# Shaping a minibinder against a DUF7673 protein

The target is a DUF7673 domain-containing protein from Pseudomonadota, possibly just one domain of it. Its binding site combines nonpolar and acidic helical surfaces with a polar loop.

Target sequence: MTTVATDYDSARAALTRLIPIAMSDTGQSKRVADFLMAWWNGPDLGHFQIADIFGLDVAIANDITTVIGFLGQNDRGAVYIDSLGFAEEMQDIIALWRSPASRPGT

Starting 76-residue minibinder: SDKYKDQLIATIKKFADSEGKMSPEEAAKQIQEIVLKAEKEGKLSKHLALIGKYLAKLLGENVDPNIIEILIKAAQ

Structure prediction before any mutation:
Amino acid sequence: MTTVATDYDSARAALTRLIPIAMSDTGQSKRVADFLMAWWNGPDLGHFQIADIFGLDVAIANDITTVIGFLGQNDRGAVYIDSLGFAEEMQDIIALWRSPASRPGT
Amino acid sequence: SDKYKDQLIATIKKFADSEGKMSPEEAAKQIQEIVLKAEKEGKLSKHLALIGKYLAKLLGENVDPNIIEILIKAAQ
Repeated sequence: MTTVATDYDSARAALTRLIPIAMSDTGQSKRVADFLMAWWNGPDLGHFQIADIFGLDVAIANDITTVIGFLGQNDRGAVYIDSLGFAEEMQDIIALWRSPASRPGT
Repeated sequence: SDKYKDQLIATIKKFADSEGKMSPEEAAKQIQEIVLKAEKEGKLSKHLALIGKYLAKLLGENVDPNIIEILIKAAQ
């Protein structure tokens, strides 16, 4: 076992790579955006289906795993993406994927 | 435009803290060249502009304010 716990710096680095993917316009982009939105506010922004990981490139799936590992091993309570410094980016991602044009059909 | 998104994403990956291989100055040069080329060709889509805006935020003062303005307008 080379690494037991995911640290803060590794989680932030993974998020730095995931965020621009979520801003893109591919099927993988939608899956990453779903993950980030479900983490931040699942009740209002939707849920992430675990099996959607199977449609992601391994590098992207590994970055999601790194983030989840950090969240699951953090014993100080809930940590959300805005406290990691990405609040503005999440507003852009929400606007991109939860626009008024798509709202009525959810 | 897919080529330009791939180029910006690659730049972000190279700049990402854990790799540390690309200076902020070098990354800023690459984003500015990609943005200006995409704009000139009429390919600065909203998605590309959002990605560029994010990378420009990471690079701070290293990015020309005129480029930031272009990105903000295109991202709207």

All structures and binding outcomes here come from computation, with nothing measured. Each variant makes substitutions in the working design, the best binder so far, and these are kept only if the prediction improves. Residues belong to the binder unless introduced as the target's.

## The periphery

Q: Neither Asp6 in helix 1 nor Gly60 in helix 3 steadily contacts the target. What does p.Asp6Asn + p.Gly60Leu do?

A: It gives a better predicted binder, which becomes the working design. Neither new residue makes steady contact, but the pose shifts: Leu71 meets target Thr16 and Arg17, and Ala75's backbone hydrogen-bonds to target Ser24. Recruiting helix 4 may outweigh some packing lost by Ile12 and Tyr54.

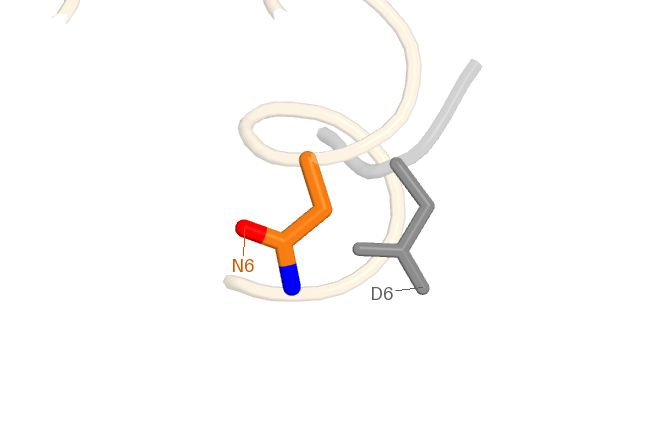
Close-up of p.Asp6Asn, old binder overlaid on the new pose, with the old side chain gray, the new orange, and no target residue (blue elsewhere) in range. Only one of the repeated predictions is pictured each time, with dashes for its possible hydrogen bonds; only those that persist from model to model count as bonds in the text.

## Helix 3 and the target loop

Q: Lys5 forms a salt bridge with target Asp25. Tyr54 hydrogen-bonds to target Thr16's backbone and lies against target Ile19, Pro20, Met23 and Glu89. How does p.Lys5Gln + p.Tyr54Thr fare?

A: It greatly underperforms in silico, with no reliable pose. Threonine is probably too short to replace the ring.

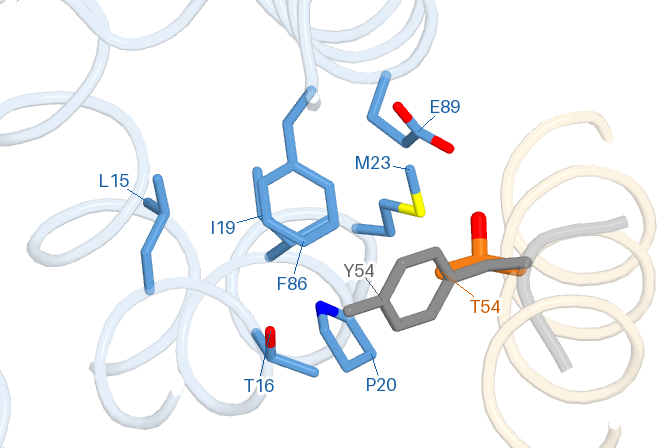
p.Tyr54Thr beside target Thr16, Ile19 and Met23.

Q: Lys46 touches target Leu96, and Leu58 target Thr16. His47 hydrogen-bonds to the backbone of target Met23 and Ser24. What follows from p.Lys46Leu + p.His47Asp + p.Leu58Phe?

A: This is a far poorer predicted binder, with uncertain placement. One possible cause is repulsion between Asp47 and target Asp25, which the histidine touched.

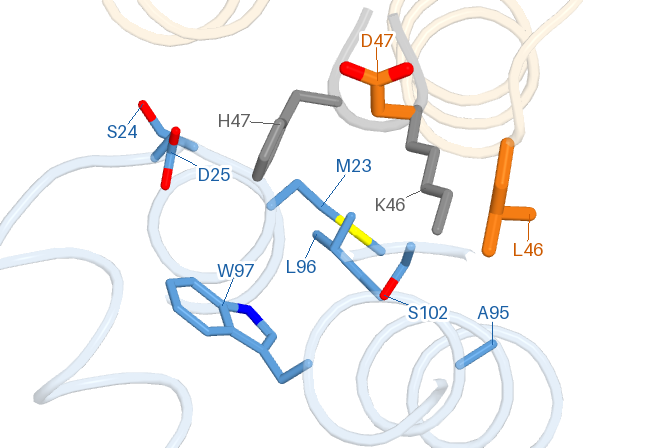
p.Lys46Leu + p.His47Asp near target Met23, Asp25 and Leu96.

Q: Ile51 rests against target Met23 and Ser24, while Lys53 pairs with target Glu88 and Asp92. What about p.Ile51Phe + p.Lys53Tyr?

A: In silico, it underperforms badly. Phe51 retains only target Ser24, Tyr53 has no steady contact, and Tyr54's hydrogen bond moves to target Asp92. Lost salt bridges and added bulk may both contribute.

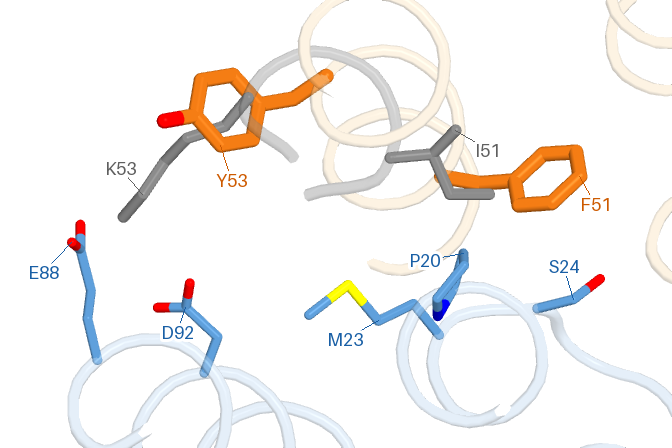
p.Ile51Phe + p.Lys53Tyr with target Met23, Ser24, Glu88 and Asp92.

Q: His47 and Tyr54 both hydrogen-bond to the target's backbone. How does p.His47Lys + p.Tyr54Ile compare?

A: It is a much poorer predicted binder and lacks a dependable pose. Probably neither replacement reproduces a flat ring with a well-placed polar group.

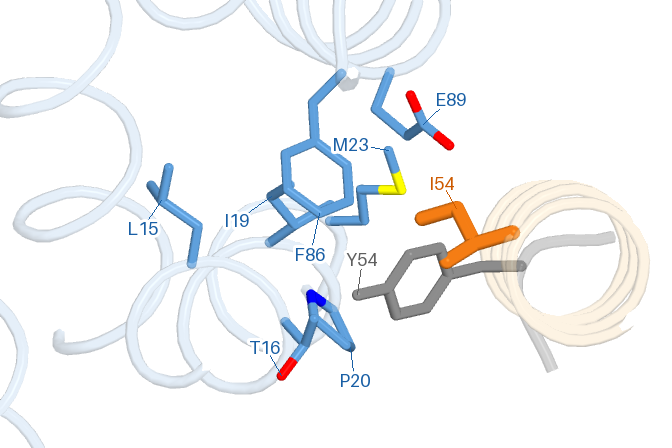
p.Tyr54Ile among target Ile19, Pro20 and Met23.

Q: Lys46 touches target Leu96, and Leu50 sits against target Met23, Asp92 and Leu96. What comes of p.Lys46Phe + p.Leu50Met?

A: The variant underperforms in silico. Both positions keep their partners, and Phe46 adds target Ala95. However, Lys5 and His47 lose target Asp25, and Ile51 loses target Ser24, suggesting a changed fit at the loop.

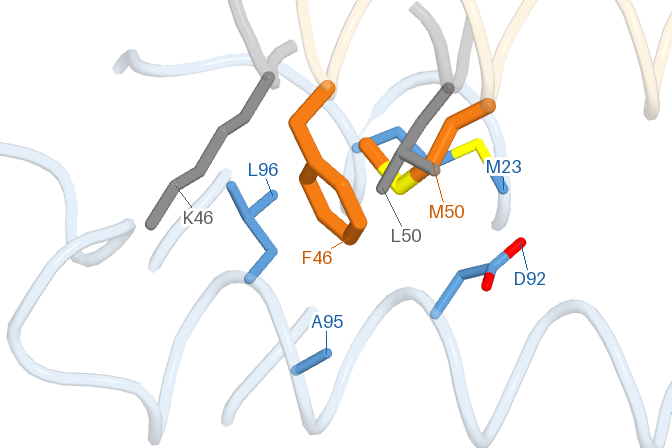
p.Lys46Phe + p.Leu50Met facing target Met23, Asp92, Ala95 and Leu96.

Q: Ile51 and Tyr54 share target Met23 as a partner. What does p.Ile51Tyr + p.Tyr54Leu yield?

A: It yields a far poorer predicted binder that cannot be placed reliably. Tyr51 may crowd the loop, while leucine's side chain offers no hydrogen bond.

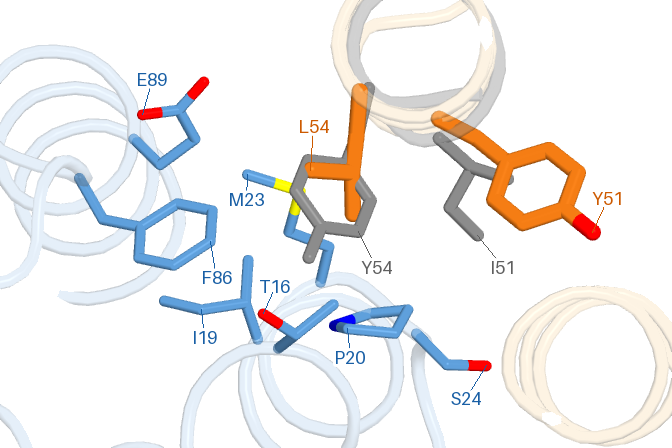
p.Ile51Tyr + p.Tyr54Leu around target Pro20, Met23 and Ser24.

## Helix 4 and the central patch

Q: Ile51 contacts target Met23 and Ser24, and Leu71 contacts target Thr16 and Arg17. How does p.Ile51Val + p.Leu71Tyr do?

A: It is a poorer predicted binder. Val51 keeps both partners, while Tyr71 hydrogen-bonds to target Arg17, Asp63 and the backbone of target Ala59. These richer contacts do not explain the decline.

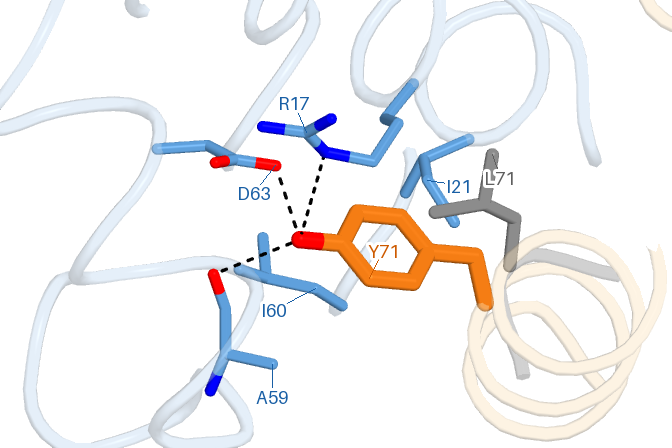
p.Leu71Tyr near target Arg17, Ala59 and Asp63, with the old binder overlaid on the new pose.

Q: His47 and Ala75 hydrogen-bond to target Ser24, and Tyr54 covers target Pro20. What happens with p.His47Gly + p.Tyr54Thr + p.Ala75Asp?

A: It underperforms by a wide margin in silico, leaving the pose unresolved. Removing two rings plausibly strips away too much packing, though the added charge could also matter.

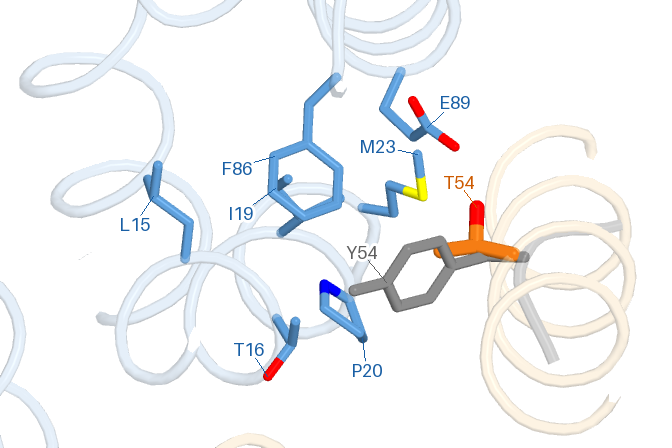
p.Tyr54Thr with target Pro20, Met23 and Phe86.

## The acidic edges and the center

Q: Lys5 forms a salt bridge with target Asp25, as Lys53 does with target Glu88 and Asp92. What is the effect of p.Lys5Ala + p.Lys53Val?

A: The result is a poorer predicted binder. Ala5 only grazes target Ser24, Val53 has no steady partner, and a shifted pose takes Leu71 off target Thr16 and Arg17. The lost charge pairing may have helped orient the binder.

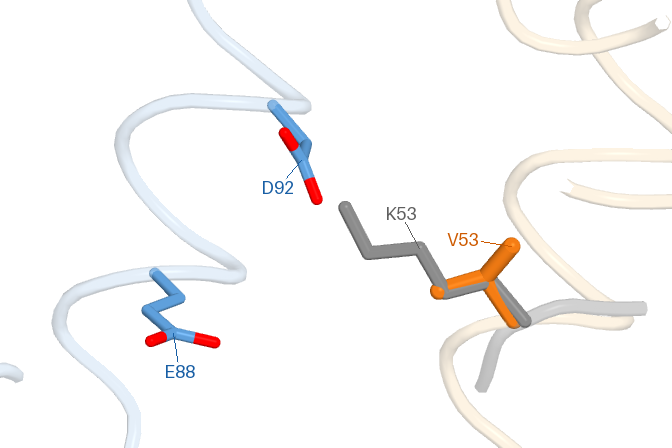
p.Lys53Val opposite target Glu88 and Asp92.

Q: Ile51 touches target Met23 and Ser24, Tyr54 spans target Thr16 and Glu89, and Leu71 meets target Arg17. What about p.Ile51Val + p.Tyr54Glu + p.Leu71Pro?

A: This variant severely underperforms in silico. The pose shifts, Glu54 sits near target Glu89, and Ala75 loses its hydrogen bond. Charge repulsion and proline's strain on helix 4 are plausible causes.

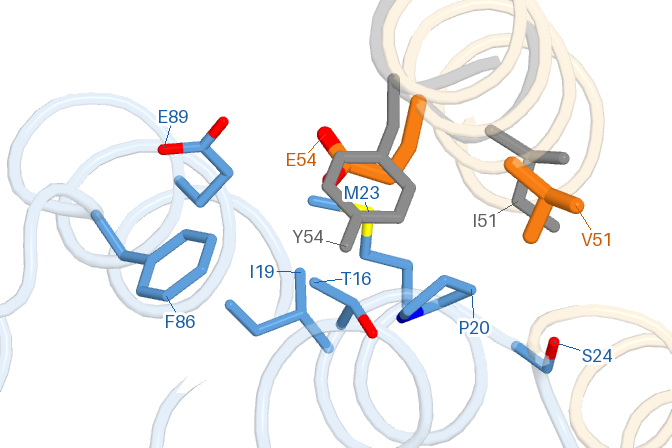
p.Ile51Val + p.Tyr54Glu beside target Met23, Ser24 and Glu89.

Q: Tyr54 covers target Ile19, Pro20 and Met23, whereas Lys73 has no steady contact. How does p.Tyr54Thr + p.Lys73Glu fare?

A: It is a much poorer predicted binder, without a trustworthy pose. Losing tyrosine's contacts is the likelier cause, although Glu73 cannot be excluded.

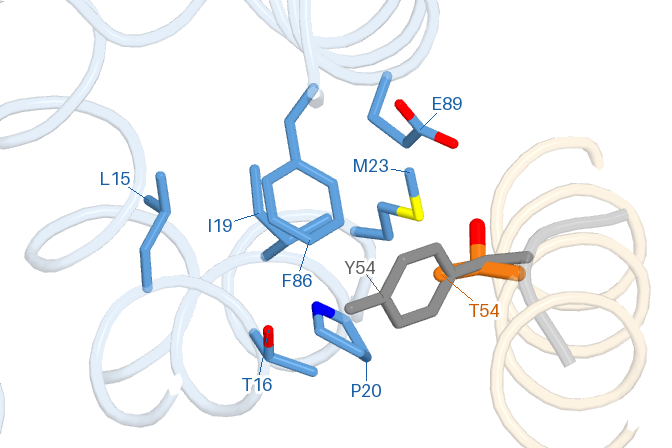
p.Tyr54Thr facing target Ile19, Pro20 and Met23.

Q: Leu50 and Tyr54 press against target Met23, and Lys53 pairs with target Glu88 and Asp92. What does p.Leu50His + p.Lys53Asn + p.Tyr54Leu do?

A: In silico, it heavily underperforms, and no convincing pose emerges. Nonpolar packing, charge pairing and hydrogen bonding probably suffer together.

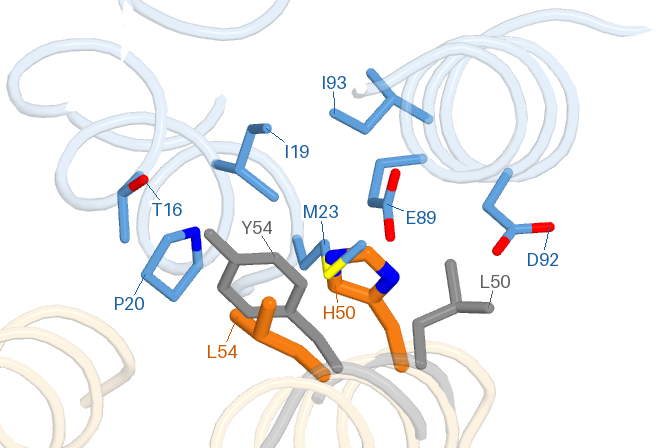
p.Leu50His + p.Tyr54Leu near target Met23, Glu89 and Asp92, with the variant overlaid on the earlier pose.

## In and around helix 3

Q: Leu48, Ile70 and Ile72 make no steady target contact. What comes of p.Leu48Phe + p.Ile70Glu + p.Ile72Leu?

A: It outperforms the working design in silico and replaces it. The new residues also lack steady contacts. Tyr54 gains target Phe86, while Lys5 loses its salt bridge and Ile51 loses target Ser24. Repacking within the binder might be responsible, but the contacts do not settle this.

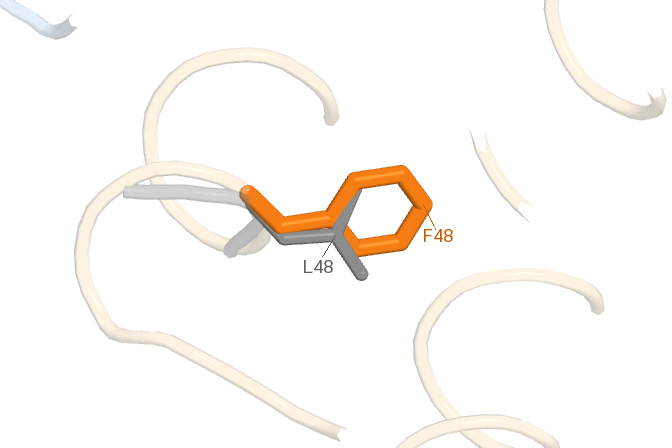
p.Leu48Phe, with no target residue near enough to draw.

Q: Tyr54 now also touches target Phe86. Lys57 pairs with target Glu89 and hydrogen-bonds to target Gly85's backbone. How does p.Tyr54Ser + p.Lys57Arg compare?

A: It is a far poorer predicted binder, with no dependable placement. Arginine preserves the charge, so shrinking tyrosine to serine seems the likelier cause.

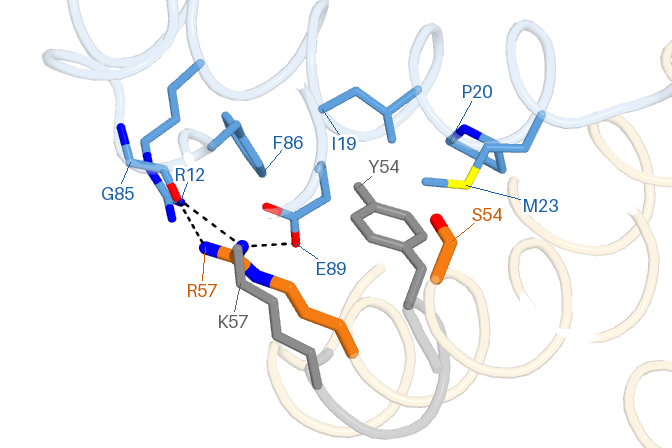
p.Tyr54Ser + p.Lys57Arg among target Met23, Gly85, Phe86 and Glu89.

Q: Ile51 contacts target Met23, and Tyr54 hydrogen-bonds to target Thr16's backbone. What follows from p.Ile51Gly + p.Tyr54Phe?

A: The variant greatly underperforms in silico. Phe54 retains the ring's packing but loses the hydrogen bond, and Gly51 scarcely reaches target Met23. The missing hydroxyl, glycine's small size and flexibility, or both could be responsible.

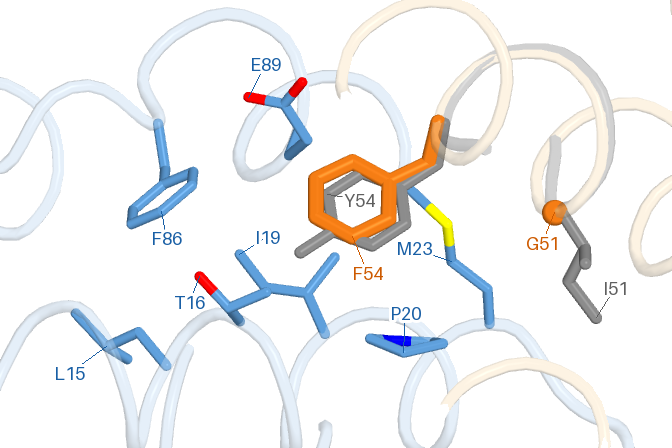
p.Ile51Gly + p.Tyr54Phe with target Thr16, Met23 and Phe86.

Q: Neither Lys3 nor Leu59 steadily touches the target. What does p.Lys3Glu + p.Leu59Ile yield?

A: A better predicted binder results, and both substitutions are kept. Neither makes steady contact, but Ile51 regains target Ser24 and Leu71 adds target Pro20. Lys53 loses some packing and Lys57 its bond to target Gly85. The benefit is presumably indirect.

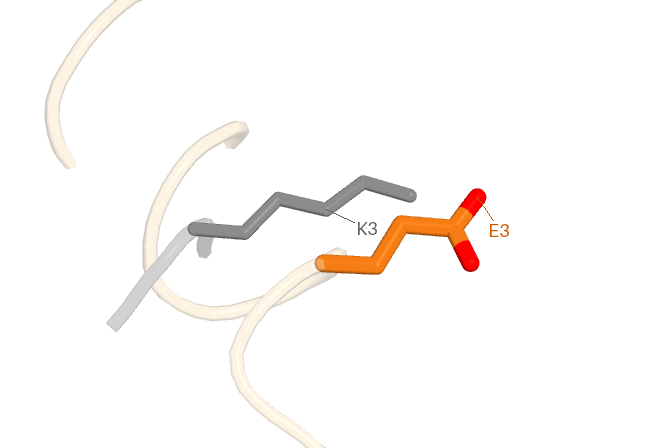
p.Lys3Glu, with no target residue within drawing range.

## The whole interface

The best design carries p.Lys3Glu + p.Asp6Asn + p.Leu48Phe + p.Leu59Ile + p.Gly60Leu + p.Ile70Glu + p.Ile72Leu. It is a far better predicted binder than the starting design, with a confidently modelled interface.

Final sequence: SDEYKNQLIATIKKFADSEGKMSPEEAAKQIQEIVLKAEKEGKLSKHFALIGKYLAKLILENVDPNIIEELLKAAQ

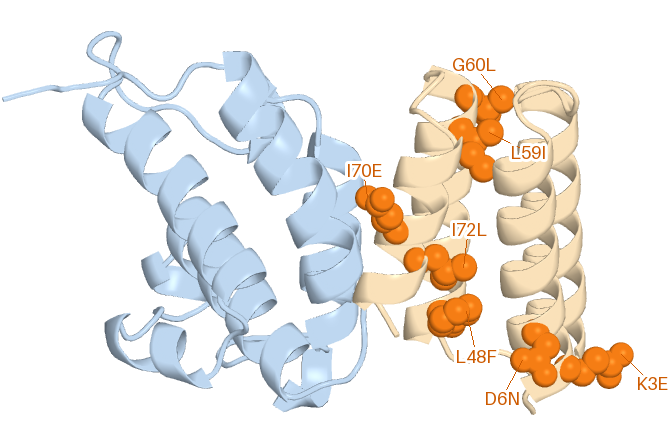
The final complex, with the target pale blue, the binder pale orange, and side chains that differ from the start as orange spheres.

The predictions favor an interface carried by helix 3. Tyr54 supplies a ring for the patch around target Ile19, Pro20 and Met23, plus a hydroxyl for target Thr16's backbone. His47 supplies a polar ring for the backbone of target Met23 and Ser24. Aliphatic Leu50 and Ile51 cover target Met23, while positive Lys53 and Lys57 complement target Glu88, Asp92 and Glu89. From helix 4, nonpolar Leu71 and small Ala75 rest on target Pro20.

They also favor avoiding replacements for Tyr54 or His47, acidic side chains beside the target's acids, neutral residues at position 53, and aromatics or glycine at position 51. Substitutions always came in groups, so these individual preferences are inferences. Every predicted gain comes from keeping the contacting side chains and changing positions that make no steady target contact.